# Editing a nanobody against RsmD

The target is 16S rRNA (guanine(966)-N(2))-methyltransferase RsmD.

Target sequence: MRIIAGRWRSRPLETPEGAETRPTADRARETLFSMLTSRLGSFEGLTVLDLFAGSGALALEALSRGGQQAFLAERAPAARKAIEANIRKLDANARLIANDATALPPAKTPADLIFLDPPYGEGHWAPALASAQAMGWIAPHSWISLETARDEVVEPEGFTLETTRPVGKAALHLLRPTA

Starting nanobody, numbered sequentially along the chain: DVQLVESGGGLVQAGGSLRVSCAASGRNASSYALGWFRQAPGKEREFVAAINAREGFTYYADSVKGRFTISRDSAKNTVYLQMNSLKPEDTAVYYCAAAKSVLLLLRYYNDDELYWGQGTQVTVSS

Backbone model:
């Protein structure tokens, strides 16, 4: 797994021990960042929250493209180790803030961009999204990126589904808080 | 390194229309998101509208949706705010703003990341 674009373009990322690489992961990440670039224009100055962070690939990609800082939640010890190694390797302005995405600490600064990439089909994203909202991580201007299985129903209360894009057996959803 | 110059303000009767313009110049000005804010006497500056640099994706405050239209002429590096169905409550100084990402305009709270124009007065009489 490698960073796609920005100041860390082509840099390899460490992955959690025992993790399987999904065939569509690189394509999904490329598609997602194309969708975000179209809407945002630039990532410069943005605060990023990455729930279910895995190796940190989504947050680190945003920082590579100019993001200011990133906060990550990840429960699995092997994934947390990979995140810390990647942050150190890149000298990234990022840190782990929680191991349970459904029990986040209060935000000192809302996130401009929130990623959710949970295990498919379990509905884990809904409690995590609720926790982020309740703890002040979501502002009216925030954009939320959610990856699910292709057939998963996405109807979060309080959020508007801006677009859905299928990528292989997954779907990428962009959400915004309802005005 | 971005400079912003507003024009087109003036006096208009309620129900009327007015268009304000903001010319952006400087290095890479065409790559910046542009937006409008306004400040009425005794009130805090508030977001009105924004447009990103690439796809022309637009954002509006609820108070102006359906009445105001933001647009951009990339050849002139100029953003416009067409204001229709004006109300006395729209009376304010209208400021142009620029930021590298449109989310920074929507966020507003980090002024160090925004470039501002001098403002143009819009007055709506009853």
């Amino acid at each position: 797994m490698r960073i796609i674009a920005g100041r860390w373009r082509s840099r390899p990322l460490e992955t959690p021990e025992g993790a399987e690489t999904r065939p569509t992961a690189d394509r999904a990440r490329e598609t997602l960042f194309s969708m975000l670039t179209s809407r945002l224009g630039s990532f410069e100055g943005l605060t990023v929250l990455d729930l279910f962070a895995g190796s940190g690939a989504l947050a680190l990609e945003a920082l590579s493209r100019g993001g200011q800082q990133a906060f990550l939640a990840e429960r699995a010890p092997a994934a947390r180790k990979a995140i810390e190694a990647n942050i150190r390797k890149l000298d990234a302005n990022a840190r782990l803030i929680a191991n349970d995405a459904t029990a986040l600490p209060p935000a000192k600064t809302p996130a401009d961009l929130i990623f959710l990439d949970p295990p498919y089909g379990e509905g884990h994203w809904a409690p995590a999204l609720a926790s982020a909202q309740a703890m002040g991580w979501i502002a009216p201007h925030s954009w939320i990126s959610l990856e699910t299985a292709r057939d998963e129903v996405v109807e979060p209360e309080g959020f508007t589904l801006e677009t859905t894009r299928p990528v292989g057996k997954a779907a990428l959803h962009l959400l915004r808080p309802t005005a | 390194d971005v400079q912003l110059v507003e024009s087109g303000g003036g006096l208009v009767q309620a129900g009327g229309s007015l268009r304000v313009s903001c010319a952006a110049s400087g290095r890479n000005a065409s790559s910046y998101a542009l937006g409008w804010f306004r400040q009425a006497p005794g009130k805090e500056r508030e977001f009105v509208a924004a447009i990103n640099a690439r796809e022309g994706f637009t954002y509006y405050a609820d108070s102006v949706k359906g009445r105001f239209t933001i647009s951009r002429d990339s050849a002139k590096n100029t953003v416009y705010l067409q204001m229709n169905s004006l109300k006395p409550e729209d009376t304010a100084v209208y400021y142009c703003a620029a930021a590298k990402s449109v989310l920074l305009l929507l966020r507003y709270y980090n002024d160090d990341e925004l470039y501002w124009g001098q403002g143009t007065q819009v007055t709506v009489s009853s």

Every complex here is modeled, and every binding outcome is a prediction drawn from those models, not a measurement.

## Mutant 1: F57E + Y59Q

By the model, this mutant is far less likely to bind than the starting sequence, our initial working design. In the binder's CDR2, Phe57 lies against target Arg39, while Tyr59 hydrogen-bonds to that arginine's backbone and rests on target Trp143 and Arg176. The mutant has no reliable pose, perhaps because flexible polar side chains cannot replace these broad aromatic surfaces.

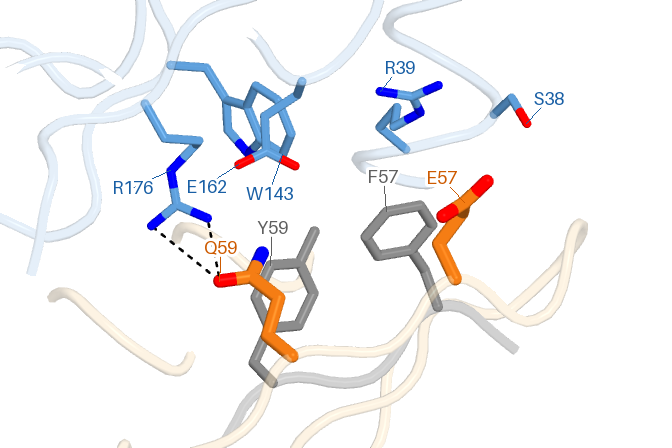
F57E + Y59Q near target Arg39, Trp143 and Arg176, with old side chains gray, new ones orange and target residues blue. Only one of the repeated predictions is pictured each time, with dashes for its possible hydrogen bonds; the discussion ignores those that don't recur across predictions.

## Mutant 2: K100T + S101V

Predicted binding becomes much less likely. In CDR3, Lys100 forms a salt bridge with target Glu44, and Ser101 hydrogen-bonds to the backbone of target Ser42. Threonine lacks the charge and valine the hydroxyl, so either could explain why the model cannot place this binder with confidence.

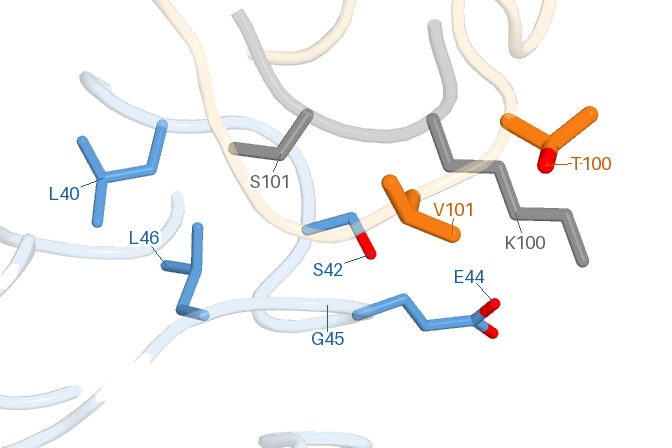
K100T + S101V, overlaid on the earlier pose, near target Ser42 and Glu44.

## Mutant 3: E55D + L106A

The model rates this pair more likely to bind, and it becomes the working design. Glu55 in CDR2 rests on target Ser38; the shorter Asp55 keeps that contact and adds a salt bridge to target Arg39. In CDR3, Ala106 gives up the leucine's contact with target His141. Binder Tyr59 also trades its hydrogen bond to the Arg39 backbone for one to target Trp143. The salt bridge may help, but neither edit is tested alone.

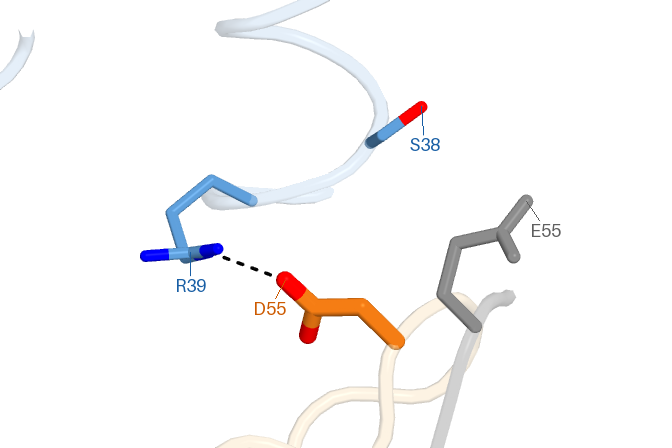
E55D beside target Ser38 and Arg39.

## Mutant 4: N52G

This single edit leaves the binder far less likely to bind, by the model. Asn52 in CDR2 hydrogen-bonds to the backbone of target Ser38 and Arg39, near the end of a helix. Glycine removes the side chain and may loosen the binder's loop, and no dependable pose emerges.

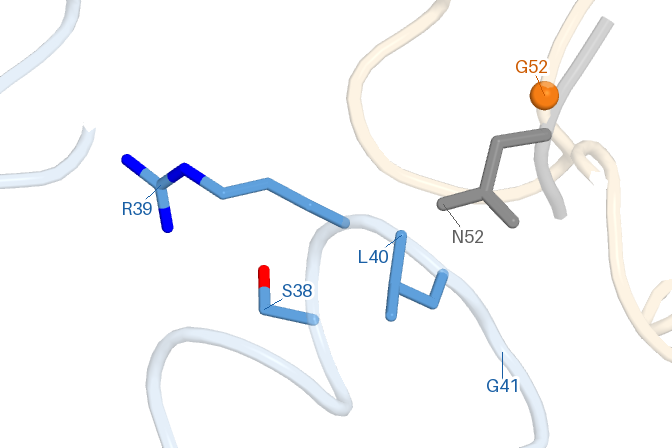
N52G beside target Ser38, Arg39, Leu40 and Gly41.

## Mutant 5: R54S + S101G

The predicted chance of binding drops sharply. Arg54 in CDR2 leans on target Ser38, and binder Ser101 holds the backbone of target Ser42. Both replacements are smaller, so lost contact is a plausible cause, though the mutant's placement is too uncertain to tell.

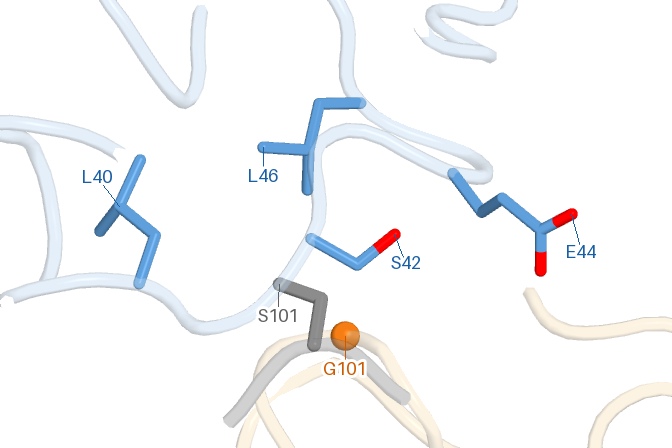
S101G, overlaid on the earlier pose, near target Leu40, Ser42 and Glu44.

## Mutant 6: D55Q + S101G

Binding is much less likely in the model. Glutamine removes the charge that pairs binder Asp55 with target Arg39, glycine again removes the Ser101 hydroxyl, and no convincing complex forms. The recurrence of S101G casts suspicion on it without isolating it.

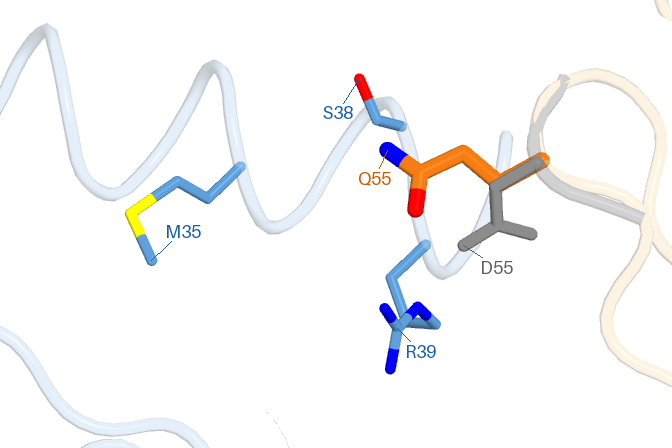
D55Q, overlaid on the earlier pose, near target Ser38 and Arg39.

## Mutant 7: N52H + R54Y

The model judges this mutant less likely to bind. Binder His52 keeps the hydrogen bond to target Ser38, loses the one to Arg39, and touches target Leu40 and Gly41. Binder Tyr54 finds no lasting contact. The salt bridges from binder Asp55 and Lys100 also disappear, suggesting that the rings disturb how the loops sit.

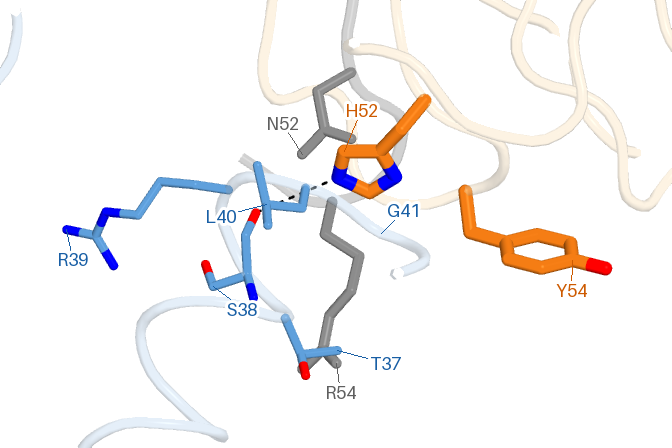
N52H + R54Y along the target stretch from Thr37 to Gly41.

## Mutant 8: R54I + F57I

With two isoleucines, the binder is predicted to be far less likely to bind. Ile54 still meets target Ser38. Phe57 spans target Arg39, Trp143 and Arg176, whereas Ile57 reaches only Arg39, and binder Val102 loses touch with target Leu40. Hydrophobicity alone may be insufficient at binder position 57, although R54I could also contribute.

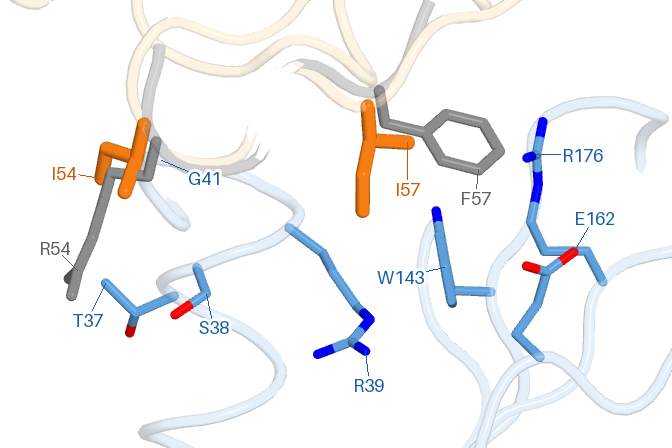
R54I + F57I near target Ser38, Arg39, Trp143 and Arg176.

## Mutant 9: L103W + Y109N

The modeled likelihood of binding falls steeply. Leu103 in CDR3 nestles among target Leu40, Leu46, Asp112 and Trp143, while binder Tyr109 only grazes target Thr109 and Pro110. Tryptophan may be too bulky for the leucine's place, but without a trustworthy pose that remains an inference.

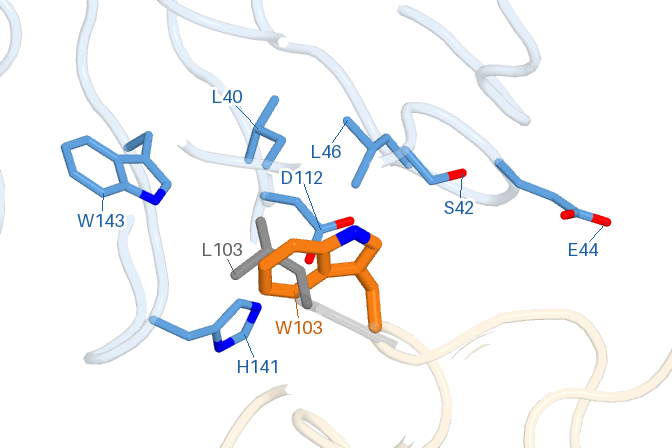
L103W among target Leu40, Leu46, Asp112 and Trp143.

## Mutant 10: N52T

Threonine makes the binder more likely to bind, by the model, and joins the working design. It gives up the asparagine's backbone hydrogen bonds and only brushes target Ser38 through Gly41. Binder Tyr59 regains its bond to the target Arg39 backbone, while binder Asp55 loses its salt bridge.

These contacts do not readily explain the gain. Given the glycine and histidine results, a compact side chain may support the loop without crowding it.

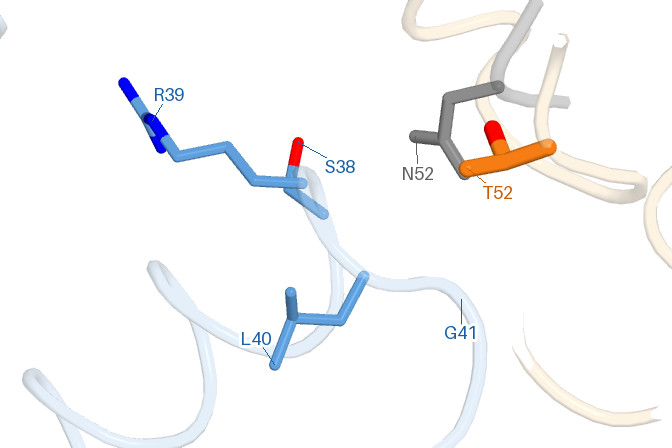
N52T beside target Ser38, Arg39, Leu40 and Gly41.

## Mutant 11: F57E + K100R

This combination is much less likely to bind, according to the model. Binder Phe57 covers target Arg39 and Trp143, and binder Lys100 pairs with target Glu44. The mutant has no settled pose. Arginine preserves the positive charge, so exchanging a ring for an acid is the more drastic chemical change.

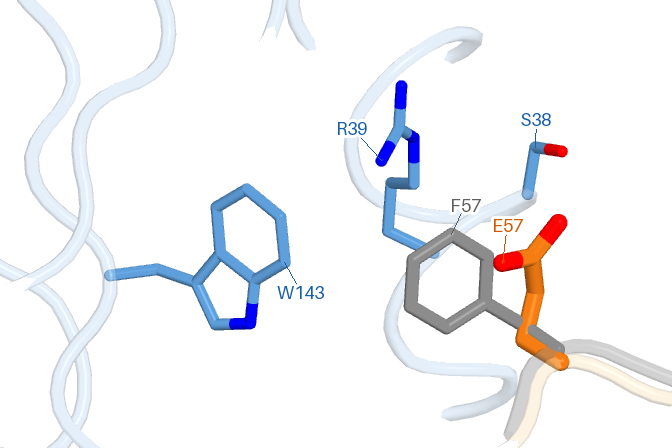
F57E near target Ser38, Arg39 and Trp143.

## Mutant 12: K100R

On its own, K100R leaves the predicted chance of binding about the same, and the working design keeps lysine. Binder Arg100 reproduces both the packing and the salt bridge with target Glu44. Either basic residue seems to serve, which points to F57E as the main problem in mutant 11.

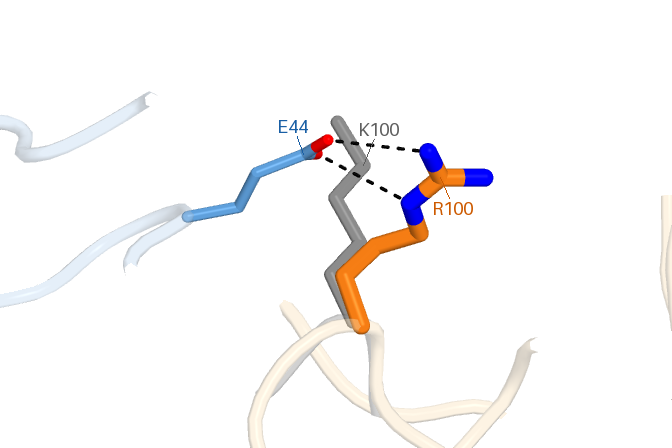
K100R beside target Glu44.

## Mutant 13: T52N + D55E

Restoring these starting residues makes binding far less likely in the model. Binder Asn52 recovers its hydrogen bonds to the backbone of target Ser38 and Arg39, and Glu55 still rests on Ser38, but binder Phe57 loses target Trp143. Added hydrogen bonds need not improve a design, and here they may come at the expense of the ring's position.

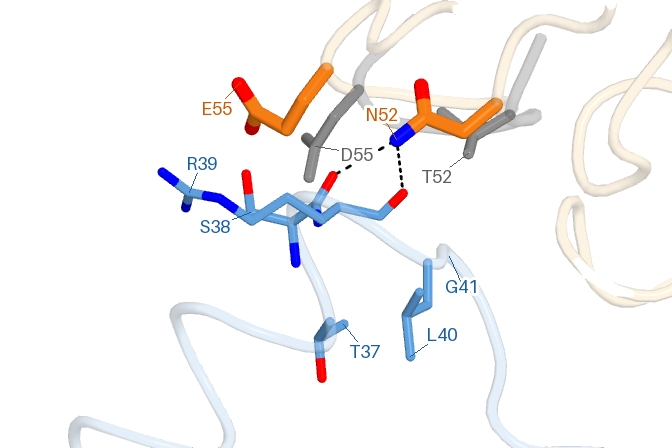
T52N + D55E along the target stretch from Thr37 to Gly41.

## Mutant 14: F57Y + S101N

The model finds this mutant less likely to bind. Binder Tyr57 keeps the ring contacts with target Arg39 and Trp143. Binder Asn101 still hydrogen-bonds to the backbone of target Ser42 and touches target Leu46, but no longer packs against Ser42. The larger amide may fit this loop less closely than serine does.

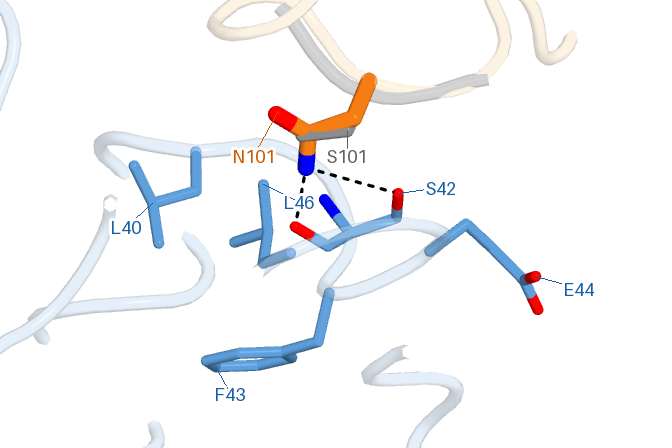
S101N near target Ser42, Glu44 and Leu46.

## Mutant 15: F57Y + Y109Q

Here the prediction is that binding becomes more likely, and both edits enter the working design. Binder Tyr57 still lies on target Arg39 and Trp143, and its hydroxyl now reaches Glu162 on a target strand. Binder Tyr109 has only glancing contact with target Pro110 and His141, and Gln109 makes no steady contact.

The new hydrogen bond is an appealing explanation, but F57Y without that bond also appears in mutant 14. The partner edits therefore matter to the comparison, and tyrosine cannot take sole credit.

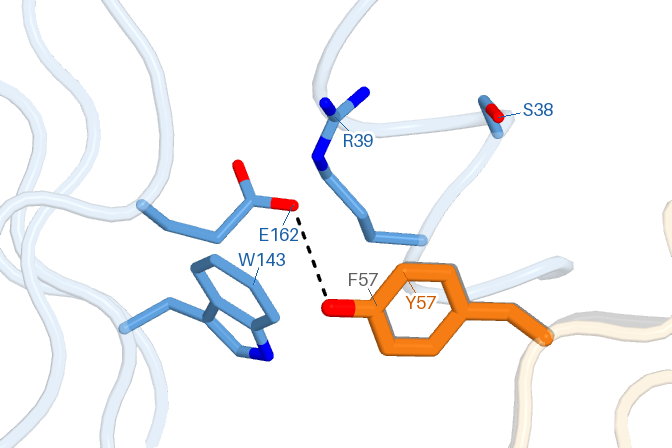
F57Y near target Arg39, Trp143 and Glu162.

## Mutant 16: Y57L + R107T

By the model, the binder is now much less likely to bind. Leucine removes both ring and hydroxyl from binder position 57. Threonine replaces CDR3 Arg107, which forms a salt bridge with target Asp112, hydrogen-bonds to the target Gly45 backbone and leans on target His141. Altering both loops may be why no credible pose remains.

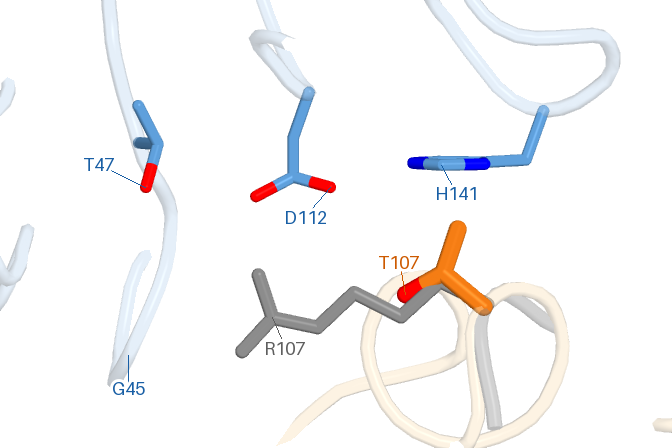
R107T, overlaid on the earlier pose, near target Gly45, Asp112 and His141.

## Mutant 17: L104R + R107H

This pair is more likely to bind, by the model, and is carried forward. In CDR3, Arg104 keeps the leucine's contact with target Gly45 and takes over the salt bridge to target Asp112. Binder His107 hydrogen-bonds to Asp112 and the target His141 backbone, and packs along target Ala139, His141 and Ser142.

Binder Ala106, Tyr59 and framework Phe47 also gain contact with His141, while binder Leu103 loses target Leu46 and Trp143. The edits appear complementary, with one supplying the charge that the other gives up, though neither is tested separately.

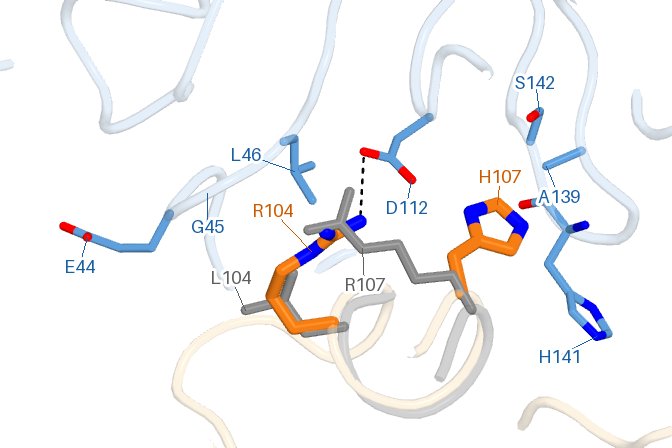
L104R + R107H near target Gly45, Asp112, Ala139, His141 and Ser142.

## The resulting design

Mutant 17 is the best overall, carrying N52T + E55D + F57Y + L104R + L106A + R107H + Y109Q. It has a confidently modeled interface and is predicted to be far more likely to bind than the start.

Final sequence: DVQLVESGGGLVQAGGSLRVSCAASGRNASSYALGWFRQAPGKEREFVAAITARDGYTYYADSVKGRFTISRDSAKNTVYLQMNSLKPEDTAVYYCAAAKSVLRLAHYQNDDELYWGQGTQVTVSS

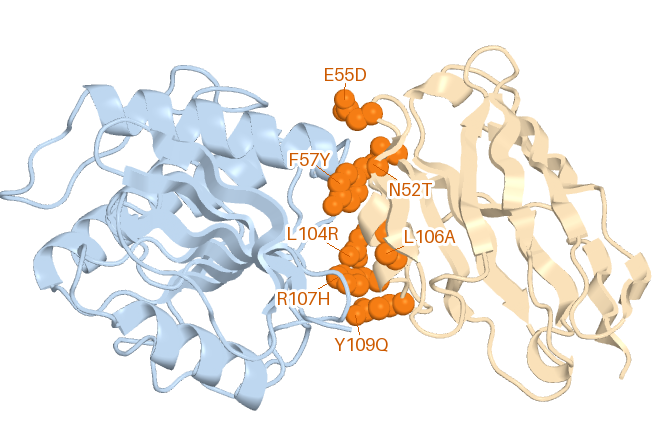
The whole final complex, with the target pale blue, the binder pale orange and side chains that differ from the start as orange spheres.

## What this target wants from a binder

Around the target helix bearing Ser38 and Arg39, the predictions favor a compact threonine at binder position 52, aspartate at 55, and aromatic rings at 57 and 59. The rings meet target Arg39, Trp143 and Arg176, and a tyrosine at 57 can also reach target Glu162.

In CDR3, they favor a basic residue at 100 facing target Glu44, serine at 101 against the target Ser42 backbone, and moderately sized hydrophobic residues at 102 and 103 on target Leu40. Target Asp112 has a positively charged partner in every improved design, with binder Arg104 and His107 the preferred arrangement for this acid and nearby target His141.

The predictions argue against glycine at binder position 52 and an acid at 57. More tentatively, because the evidence comes from paired edits, they discourage aliphatic residues at 57, tryptophan at 103, and replacing Arg54 or Ser101.